Engineer: One arginine projects from a helix of the target, a DNA mismatch endonuclease from Betaproteobacteria, and meets both CDR2 and CDR3 of our nanobody.

The target sequence is: MARVRSRNTAPELALRRALWHQGLRYRLTPKLPGTPDLCFVTKRVAIFVDGCFWHGCPQHYSAPAQNAEFWSHKVASNITRDRKADAALEAEGWTVMRVWEHELKSHLADVVARIEALLDAKN

The starting nanobody is: EVQLVESGGGTVQPGGSLRLSCEVSGTTFNIIGMGWDRQAPGKQRELVATINIVGLIDYADSVKGRFAISRDKDKNTVYLEMNNLKPEDTAVYYCDVLQQDPVFGVNKFSWGQGTQVTVSS

Predicted complex (target, then binder):
Amino acid sequence: MARVRSRNTAPELALRRALWHQGLRYRLTPKLPGTPDLCFVTKRVAIFVDGCFWHGCPQHYSAPAQNAEFWSHKVASNITRDRKADAALEAEGWTVMRVWEHELKSHLADVVARIEALLDAKN
Amino acid sequence: EVQLVESGGGTVQPGGSLRLSCEVSGTTFNIIGMGWDRQAPGKQRELVATINIVGLIDYADSVKGRFAISRDKDKNTVYLEMNNLKPEDTAVYYCDVLQQDPVFGVNKFSWGQGTQVTVSS
Repeated sequence: MARVRSRNTAPELALRRALWHQGLRYRLTPKLPGTPDLCFVTKRVAIFVDGCFWHGCPQHYSAPAQNAEFWSHKVASNITRDRKADAALEAEGWTVMRVWEHELKSHLADVVARIEALLDAKN
Repeated sequence: EVQLVESGGGTVQPGGSLRLSCEVSGTTFNIIGMGWDRQAPGKQRELVATINIVGLIDYADSVKGRFAISRDKDKNTVYLEMNNLKPEDTAVYYCDVLQQDPVFGVNKFSWGQGTQVTVSS
């Protein structure tokens, strides 16, 4: 049975390393709705790194060939949970950014630049 | 500025049906999801049904099998068909839209003004 890692994946670690090198000082494991993967407390920016299958990525989501209704329901409930977390964070004054894992794999520098620009805009 | 216009509410007897609609306009952001929330007197707003950009749908347990959400992508319109209505379904129903700004990729929720649904004998 293959071990499944839900945190500290290679794309997630690459993002954190790149942000740290740019002088951007995030916090891990915040006690916030939905448990963002990282946040910037002073600027109130919460960042989630979403896996493409479990969060319904438009580019990569495809219903499994077997038990499609069951798996589609599981993915739909994850999306509902994400929407509830986003709404709760927004109600508490947080800005929510969700980044697809595939973006970190193929466009890491663009993601870092977007985060940097977002943090600058919130001054 | 995004605008959400709900219609289709009203008063019906138990067991009746209503069809809500909500047209979304006035936004340059990407619409990545739509849904319906409701708030009964003295209760918290609850998520009733959602549909996302890839067509994945979820319902609150209390409405499964009775309510059906759908959307018309060409018109940025979301619908809620409500069947076998019960007094417990009495609430103000709000359309919601999840948007994503194209510059930063930041998510933003917006809600409409709501439409009243009353189920009474």

How does the binder sit?

Analyst: All structures and binding effects here are modeled predictions, not measurements. Numbering runs sequentially along each chain, without an antibody scheme. That arginine, target Arg83, forms a salt bridge with binder Asp96. CDR2 covers its helix and a nearby loop, while CDR3 reaches a strand and the last helix. The starting design is our first reference.

Engineer: Round one is D58Y. In CDR2, Asp58 rests against target Ala76 and hydrogen-bonds to Thr80. What happens?

Analyst: The calculation strongly disfavors it. No reliable pose emerges, so I can only infer that a bulky ring fits poorly where the short acid made its hydrogen bond.

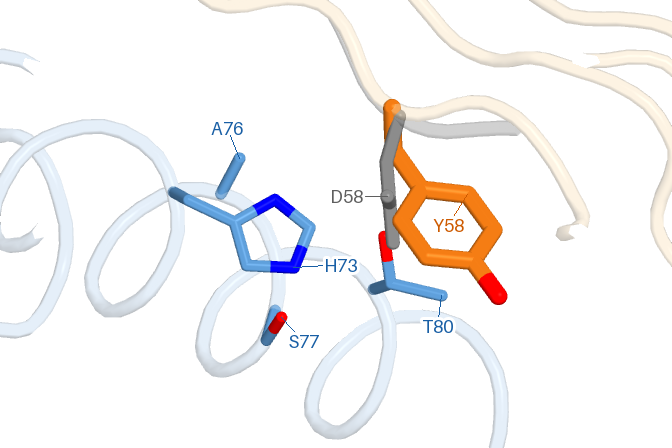
D58Y near target Ala76 and Thr80, with the old side chain gray, the new one orange and target residues blue. In every panel, a dashed line is a polar contact in that particular model; some don't hold up in repeat predictions, and the text doesn't count them.

Engineer: What about V54Y, where CDR2 touches target Pro58?

Analyst: It is heavily disfavored, and the model cannot place the binder with confidence. Tyrosine may be too large beside this loop.

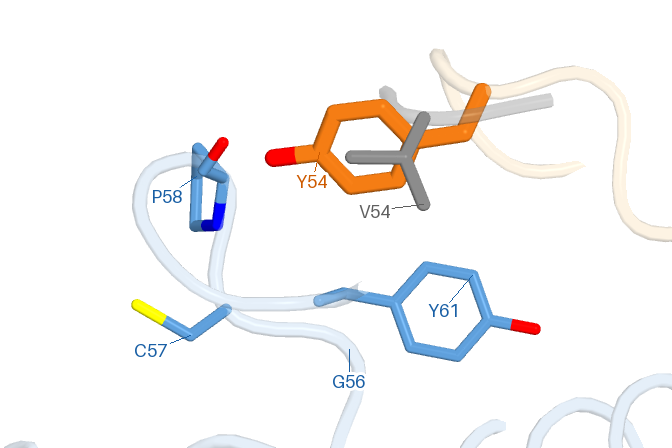
V54Y beside target Gly56, Pro58 and Tyr61.

Engineer: L98Q replaces a CDR3 leucine lying against target Arg83. How does it fare?

Analyst: This swap is favored and becomes the reference. Binder Gln98 hydrogen-bonds to target Asp86, and binder Phe104 gains contact with target Ala121. An amide probably suits these charged surroundings better than a hydrocarbon.

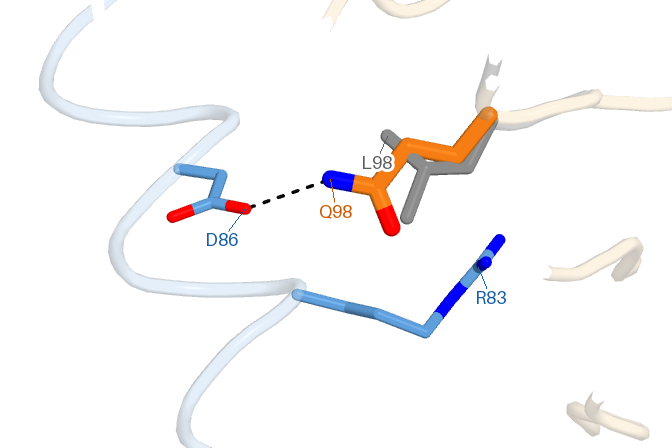
L98Q with target Arg83 and Asp86.

Engineer: Next is Q100R/G105Y in CDR3. Gln100 only grazes target Arg98, and Gly105 skims target Met97, Arg98 and Arg114.

Analyst: The calculation favors the pair, and both carry forward. Binder Arg100 forms a salt bridge with target Glu103 and hydrogen-bonds to the backbone of target Arg98. Binder Tyr105 lies against target Met97, Glu103 and Arg114, pairing backbones with Arg98. The backbones of binder Pro102 and Val103 also bond to target Arg114, though the Ala121 contact goes. Complementary charge and a filled space could both help.

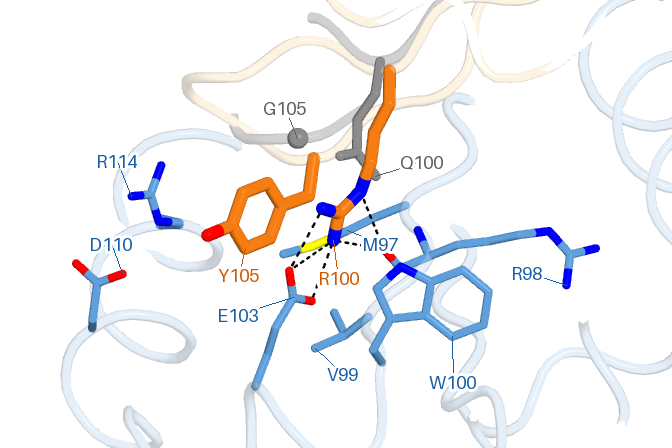
Q100R/G105Y among target Met97, Arg98, Glu103 and Arg114.

Engineer: And T50Y/D96E/F109L? All touch target Arg83: Thr50 from CDR2, Asp96 through its salt bridge, and Phe109, which also meets target Asp86, Ala87 and, by its backbone, Glu90.

Analyst: Together they are favored, giving a new reference. Binder Tyr50 spreads across target Ile79, Thr80 and Arg83. Binder Glu96 keeps the bridge, and Leu109 keeps its predecessor's contacts except Asp86. Arg83 loses a hydrogen bond from binder Gln98 but gains a bridge to framework Asp37 and contact with framework Leu47. The arginine seems better enclosed, though no single swap can take the credit.

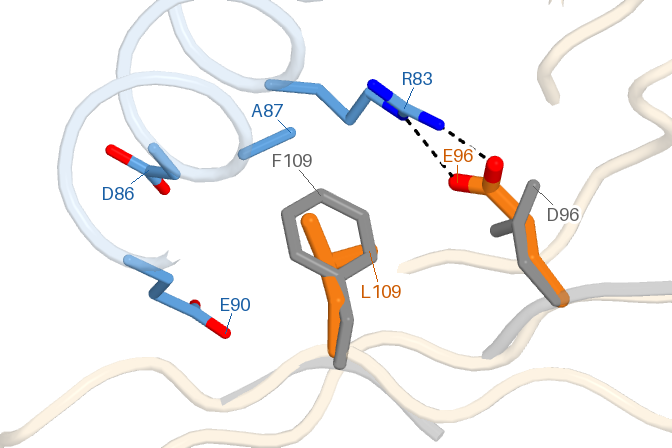
D96E and F109L around target Arg83, Asp86, Ala87 and Glu90.

Engineer: Y105F/K108Y changes the ring beside target Met97, Glu103 and Arg114, plus a CDR3 lysine that just brushes target Glu90.

Analyst: The calculation is indifferent, so the reference stays. Binder Phe105 reproduces the tyrosine's contacts, suggesting the hydroxyl is dispensable, and Tyr108 remains peripheral.

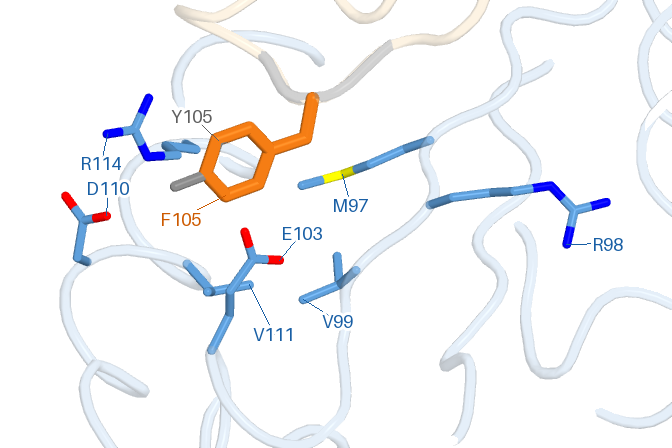
Y105F with target Met97, Glu103 and Arg114.

Engineer: Y50T/Y105G/L109F restores starting residues. It replaces Tyr50 and Leu109 around target Arg83, and the ring against target Met97. What follows?

Analyst: That combination is strongly disfavored. Binder Thr50 hydrogen-bonds to target Thr80 but leaves Ile79, Gly105 hardly reaches the target, and Phe109 lacks the backbone bond to target Glu90. The Asp37 bridge disappears too. Losing the tyrosines' broad contact is a plausible cause.

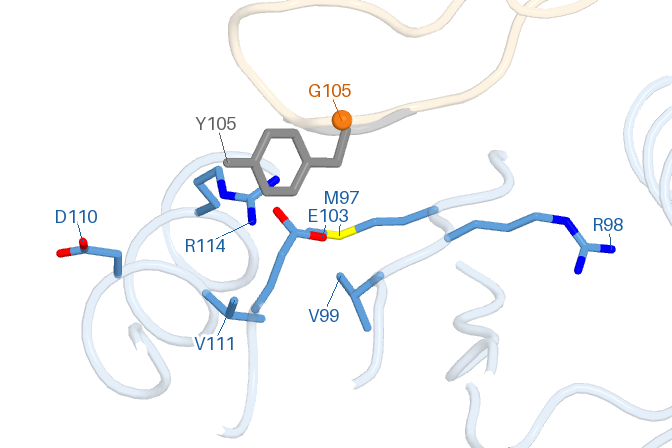
Y105G near target Met97, Arg98 and Arg114.

Engineer: Now F104G/L109P. Binder Phe104 leans on target Ala117 and Leu118, while Leu109 touches target Arg83 and Ala87 and bonds to Glu90.

Analyst: It is sharply disfavored, with no trustworthy pose. Glycine removes a hydrophobic side chain, and proline cannot donate a backbone hydrogen bond. Either could be responsible.

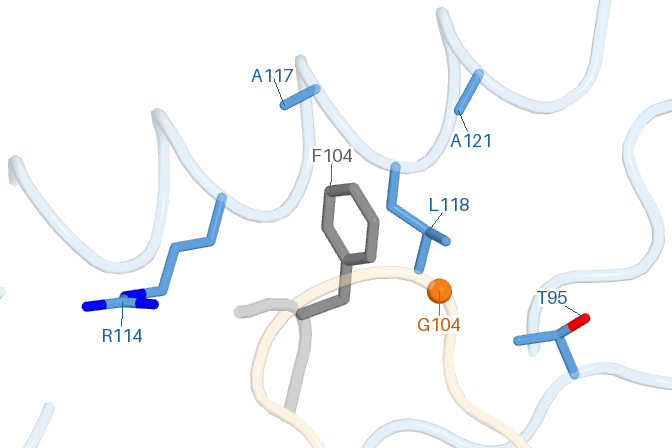
F104G laid onto the earlier design's pose, near target Ala117 and Leu118.

Engineer: What does Y105K do alone, replacing the ring against target Met97, Glu103 and Arg114?

Analyst: The calculation disfavors it. Of those neighbors, binder Lys105 keeps only Arg114, and the backbone pairing with target Arg98 goes. Binder Pro102 and Val103 also lose their bonds to Arg114. A flexible, positive chain probably substitutes poorly for a flat ring beside that arginine.

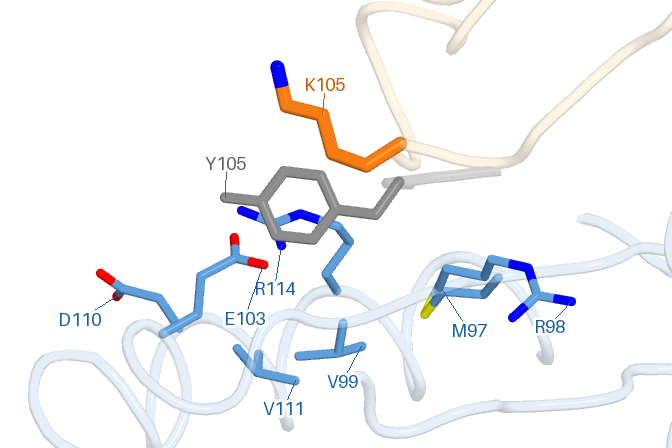
Y105K with target Met97, Glu103 and Arg114.

Engineer: I57M changes a CDR2 residue with only a glancing contact to target Ala76. Any effect?

Analyst: It comes out about level, and we keep the reference. Methionine is just as marginal there, so the position likely contributes little.

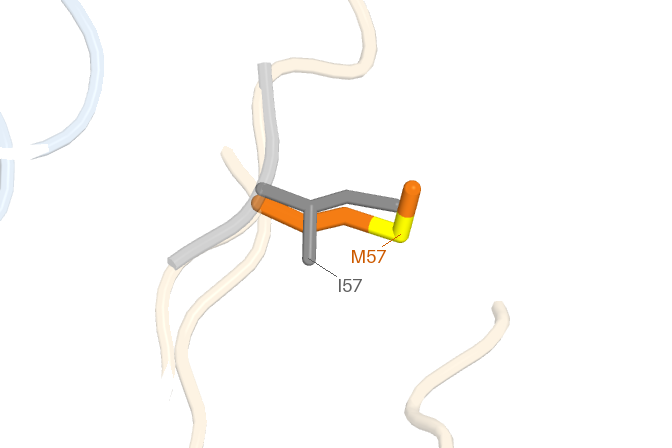
I57M, with no target residue close enough to be drawn.

Engineer: Take F104K/Y105H, changing the rings against target Ala117 and Leu118 and against Met97, Glu103 and Arg114.

Analyst: These swaps are strongly disfavored. Binder Lys104 leaves its hydrophobic patch. His105 retains target Met97 and the backbone pairing but loses Glu103 and Arg114. The surface appears to prefer larger, less polar rings.

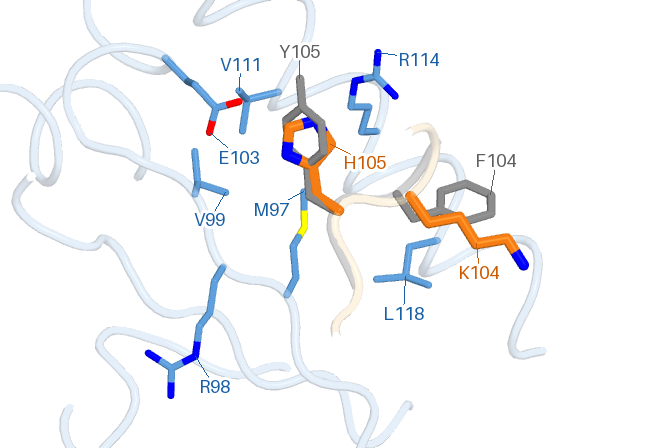
F104K/Y105H near target Met97, Arg114 and Leu118.

Engineer: E96Q/L109Q puts amides in place of the acid bridging target Arg83 and the leucine touching Arg83 and Ala87. How does that go?

Analyst: The calculation disfavors it by a wide margin. Both glutamines hydrogen-bond to Arg83, but binder position 96 loses its salt bridge, and 109 loses target Ala87 and Glu90. Binder Gln98 also releases target Asp86. Neutral hydrogen bonds apparently cannot replace the charge pairing and nonpolar contact.

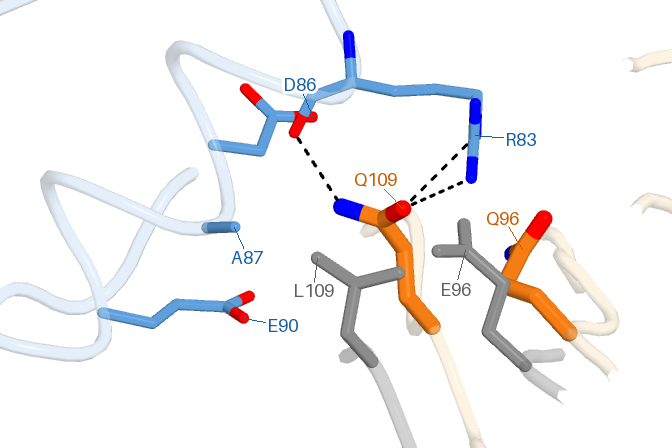
E96Q/L109Q around target Arg83, Ala87 and Glu90.

Engineer: Then Y50R/N107L. Binder Tyr50 covers target Ile79, Thr80 and Arg83. In CDR3, Asn107 hydrogen-bonds to target Asp86 and pairs backbones with target Val96.

Analyst: This is heavily disfavored, and the binder's placement becomes uncertain. Arginine might repel target Arg83, and leucine's side chain cannot hydrogen-bond to Asp86, but their effects are not separable.

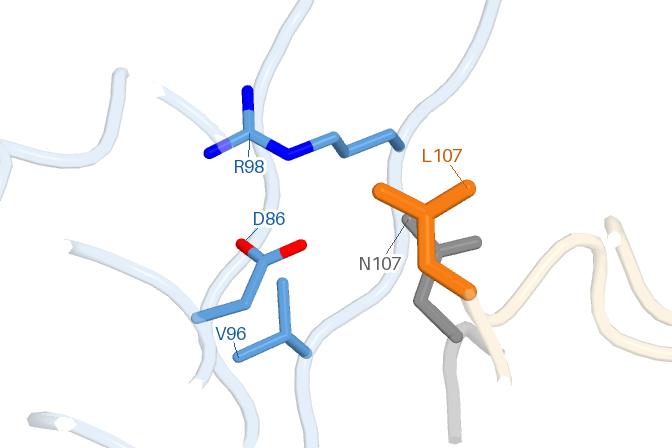
N107L beside target Asp86, Val96 and Arg98.

Engineer: What of E96D/F104L/Y105E? It alters the bridge to target Arg83, the ring on Ala117 and Leu118, and the ring between target Glu103 and Arg114.

Analyst: The set is strongly disfavored. Binder Asp96 and Leu104 preserve their positions' contacts. Binder Glu105 gains a salt bridge with target Arg114, but sits near the like charge of target Glu103 and loses Met97 and the backbone pairing. That makes it the likeliest culprit.

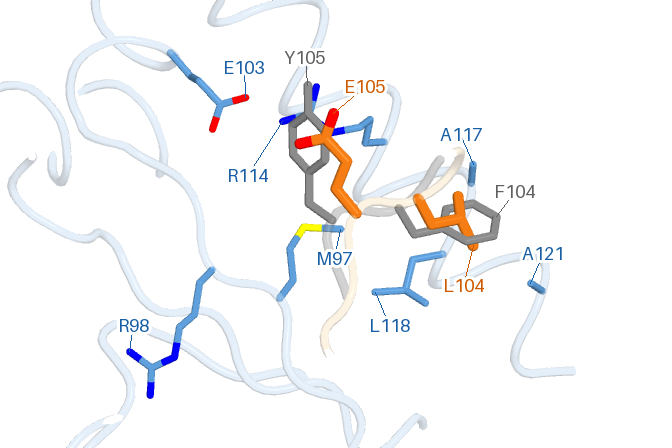
F104L and Y105E near target Glu103, Arg114 and Leu118.

Engineer: Consider R100S/P102I/F104L. Binder Arg100 bridges target Glu103, Pro102's backbone bonds to target Arg114, and Phe104 touches target Ala117 and Leu118.

Analyst: Here the calculation is strongly unfavorable. Binder Ser100 has no lasting contact, Ile102 only grazes target Arg114, and Leu104 trades its patch for Arg114. The loop probably loses both anchoring and shape.

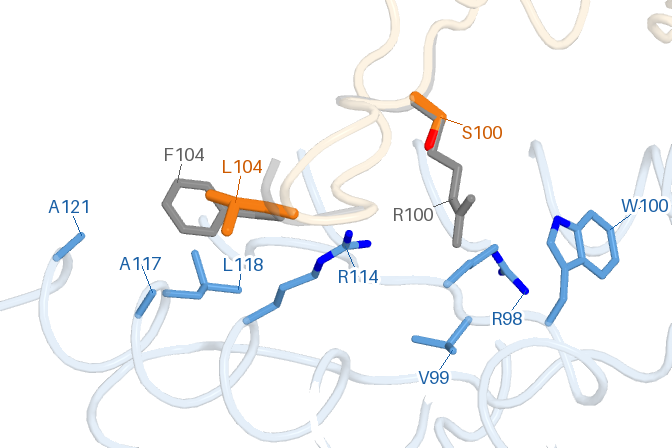
R100S and F104L with target Arg98, Arg114 and Leu118.

Engineer: And L56I/L109V? In CDR2, Leu56 nestles among target Tyr61, Ser72, Val75, Ala76 and Ile79. Leu109 meets target Arg83, Ala87 and Glu90.

Analyst: Conservative as they look, they are strongly disfavored. Binder Ile56 loses Ser72, and Val109 keeps only Arg83. Branching next to the backbone may spoil the fit, though these modest changes only partly explain so large a drop.

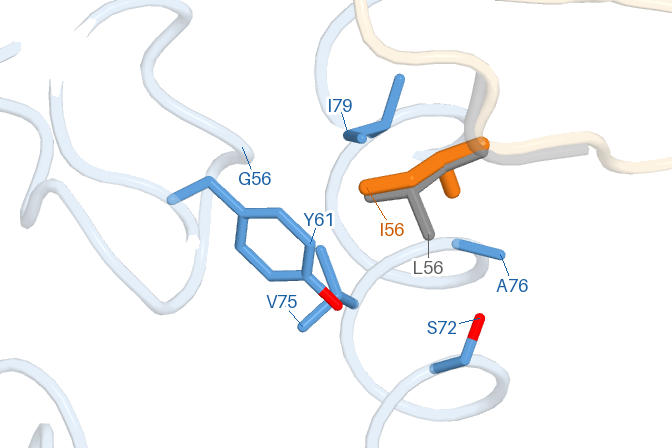
L56I among target Tyr61, Ser72, Val75 and Ile79.

Engineer: Which design comes out best overall?

Analyst: The reference from round five, carrying T50Y/D96E/L98Q/Q100R/G105Y/F109L. The calculation strongly favors it over the start, and its predicted interface is confident.

Its sequence is: EVQLVESGGGTVQPGGSLRLSCEVSGTTFNIIGMGWDRQAPGKQRELVAYINIVGLIDYADSVKGRFAISRDKDKNTVYLEMNNLKPEDTAVYYCEVQQRDPVFYVNKLSWGQGTQVTVSS

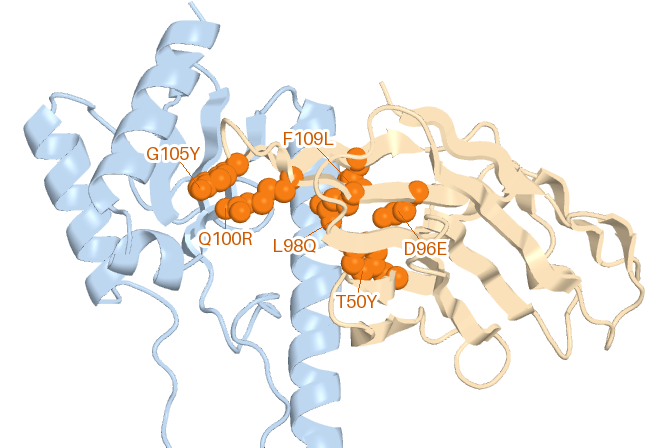
The final complex, target pale blue and binder pale orange, with side chains that differ from the start as orange spheres.

Engineer: So what does this target want from a binder?

Analyst: The predictions favor enclosing target Arg83 with binder acids at 37 and 96, tyrosine at 50 and leucine at 109. They favor amides at binder 98 and 107 for target Asp86, and arginine at binder 100 for target Glu103. Binder 105 suits tyrosine or phenylalanine, with backbone pairing to the target strand, and Phe104 covers target Ala117 and Leu118. In CDR2, they favor keeping Val54, Leu56 and Asp58, while binder 57 and 108 look tolerant.

They argue against bulky rings at binder 54 or 58 and lysine at 105. Less certainly, since those swaps come in groups, they warn against an acid or glycine at 105, neutralizing 96, or replacing Phe104 or Leu109 with smaller or polar residues.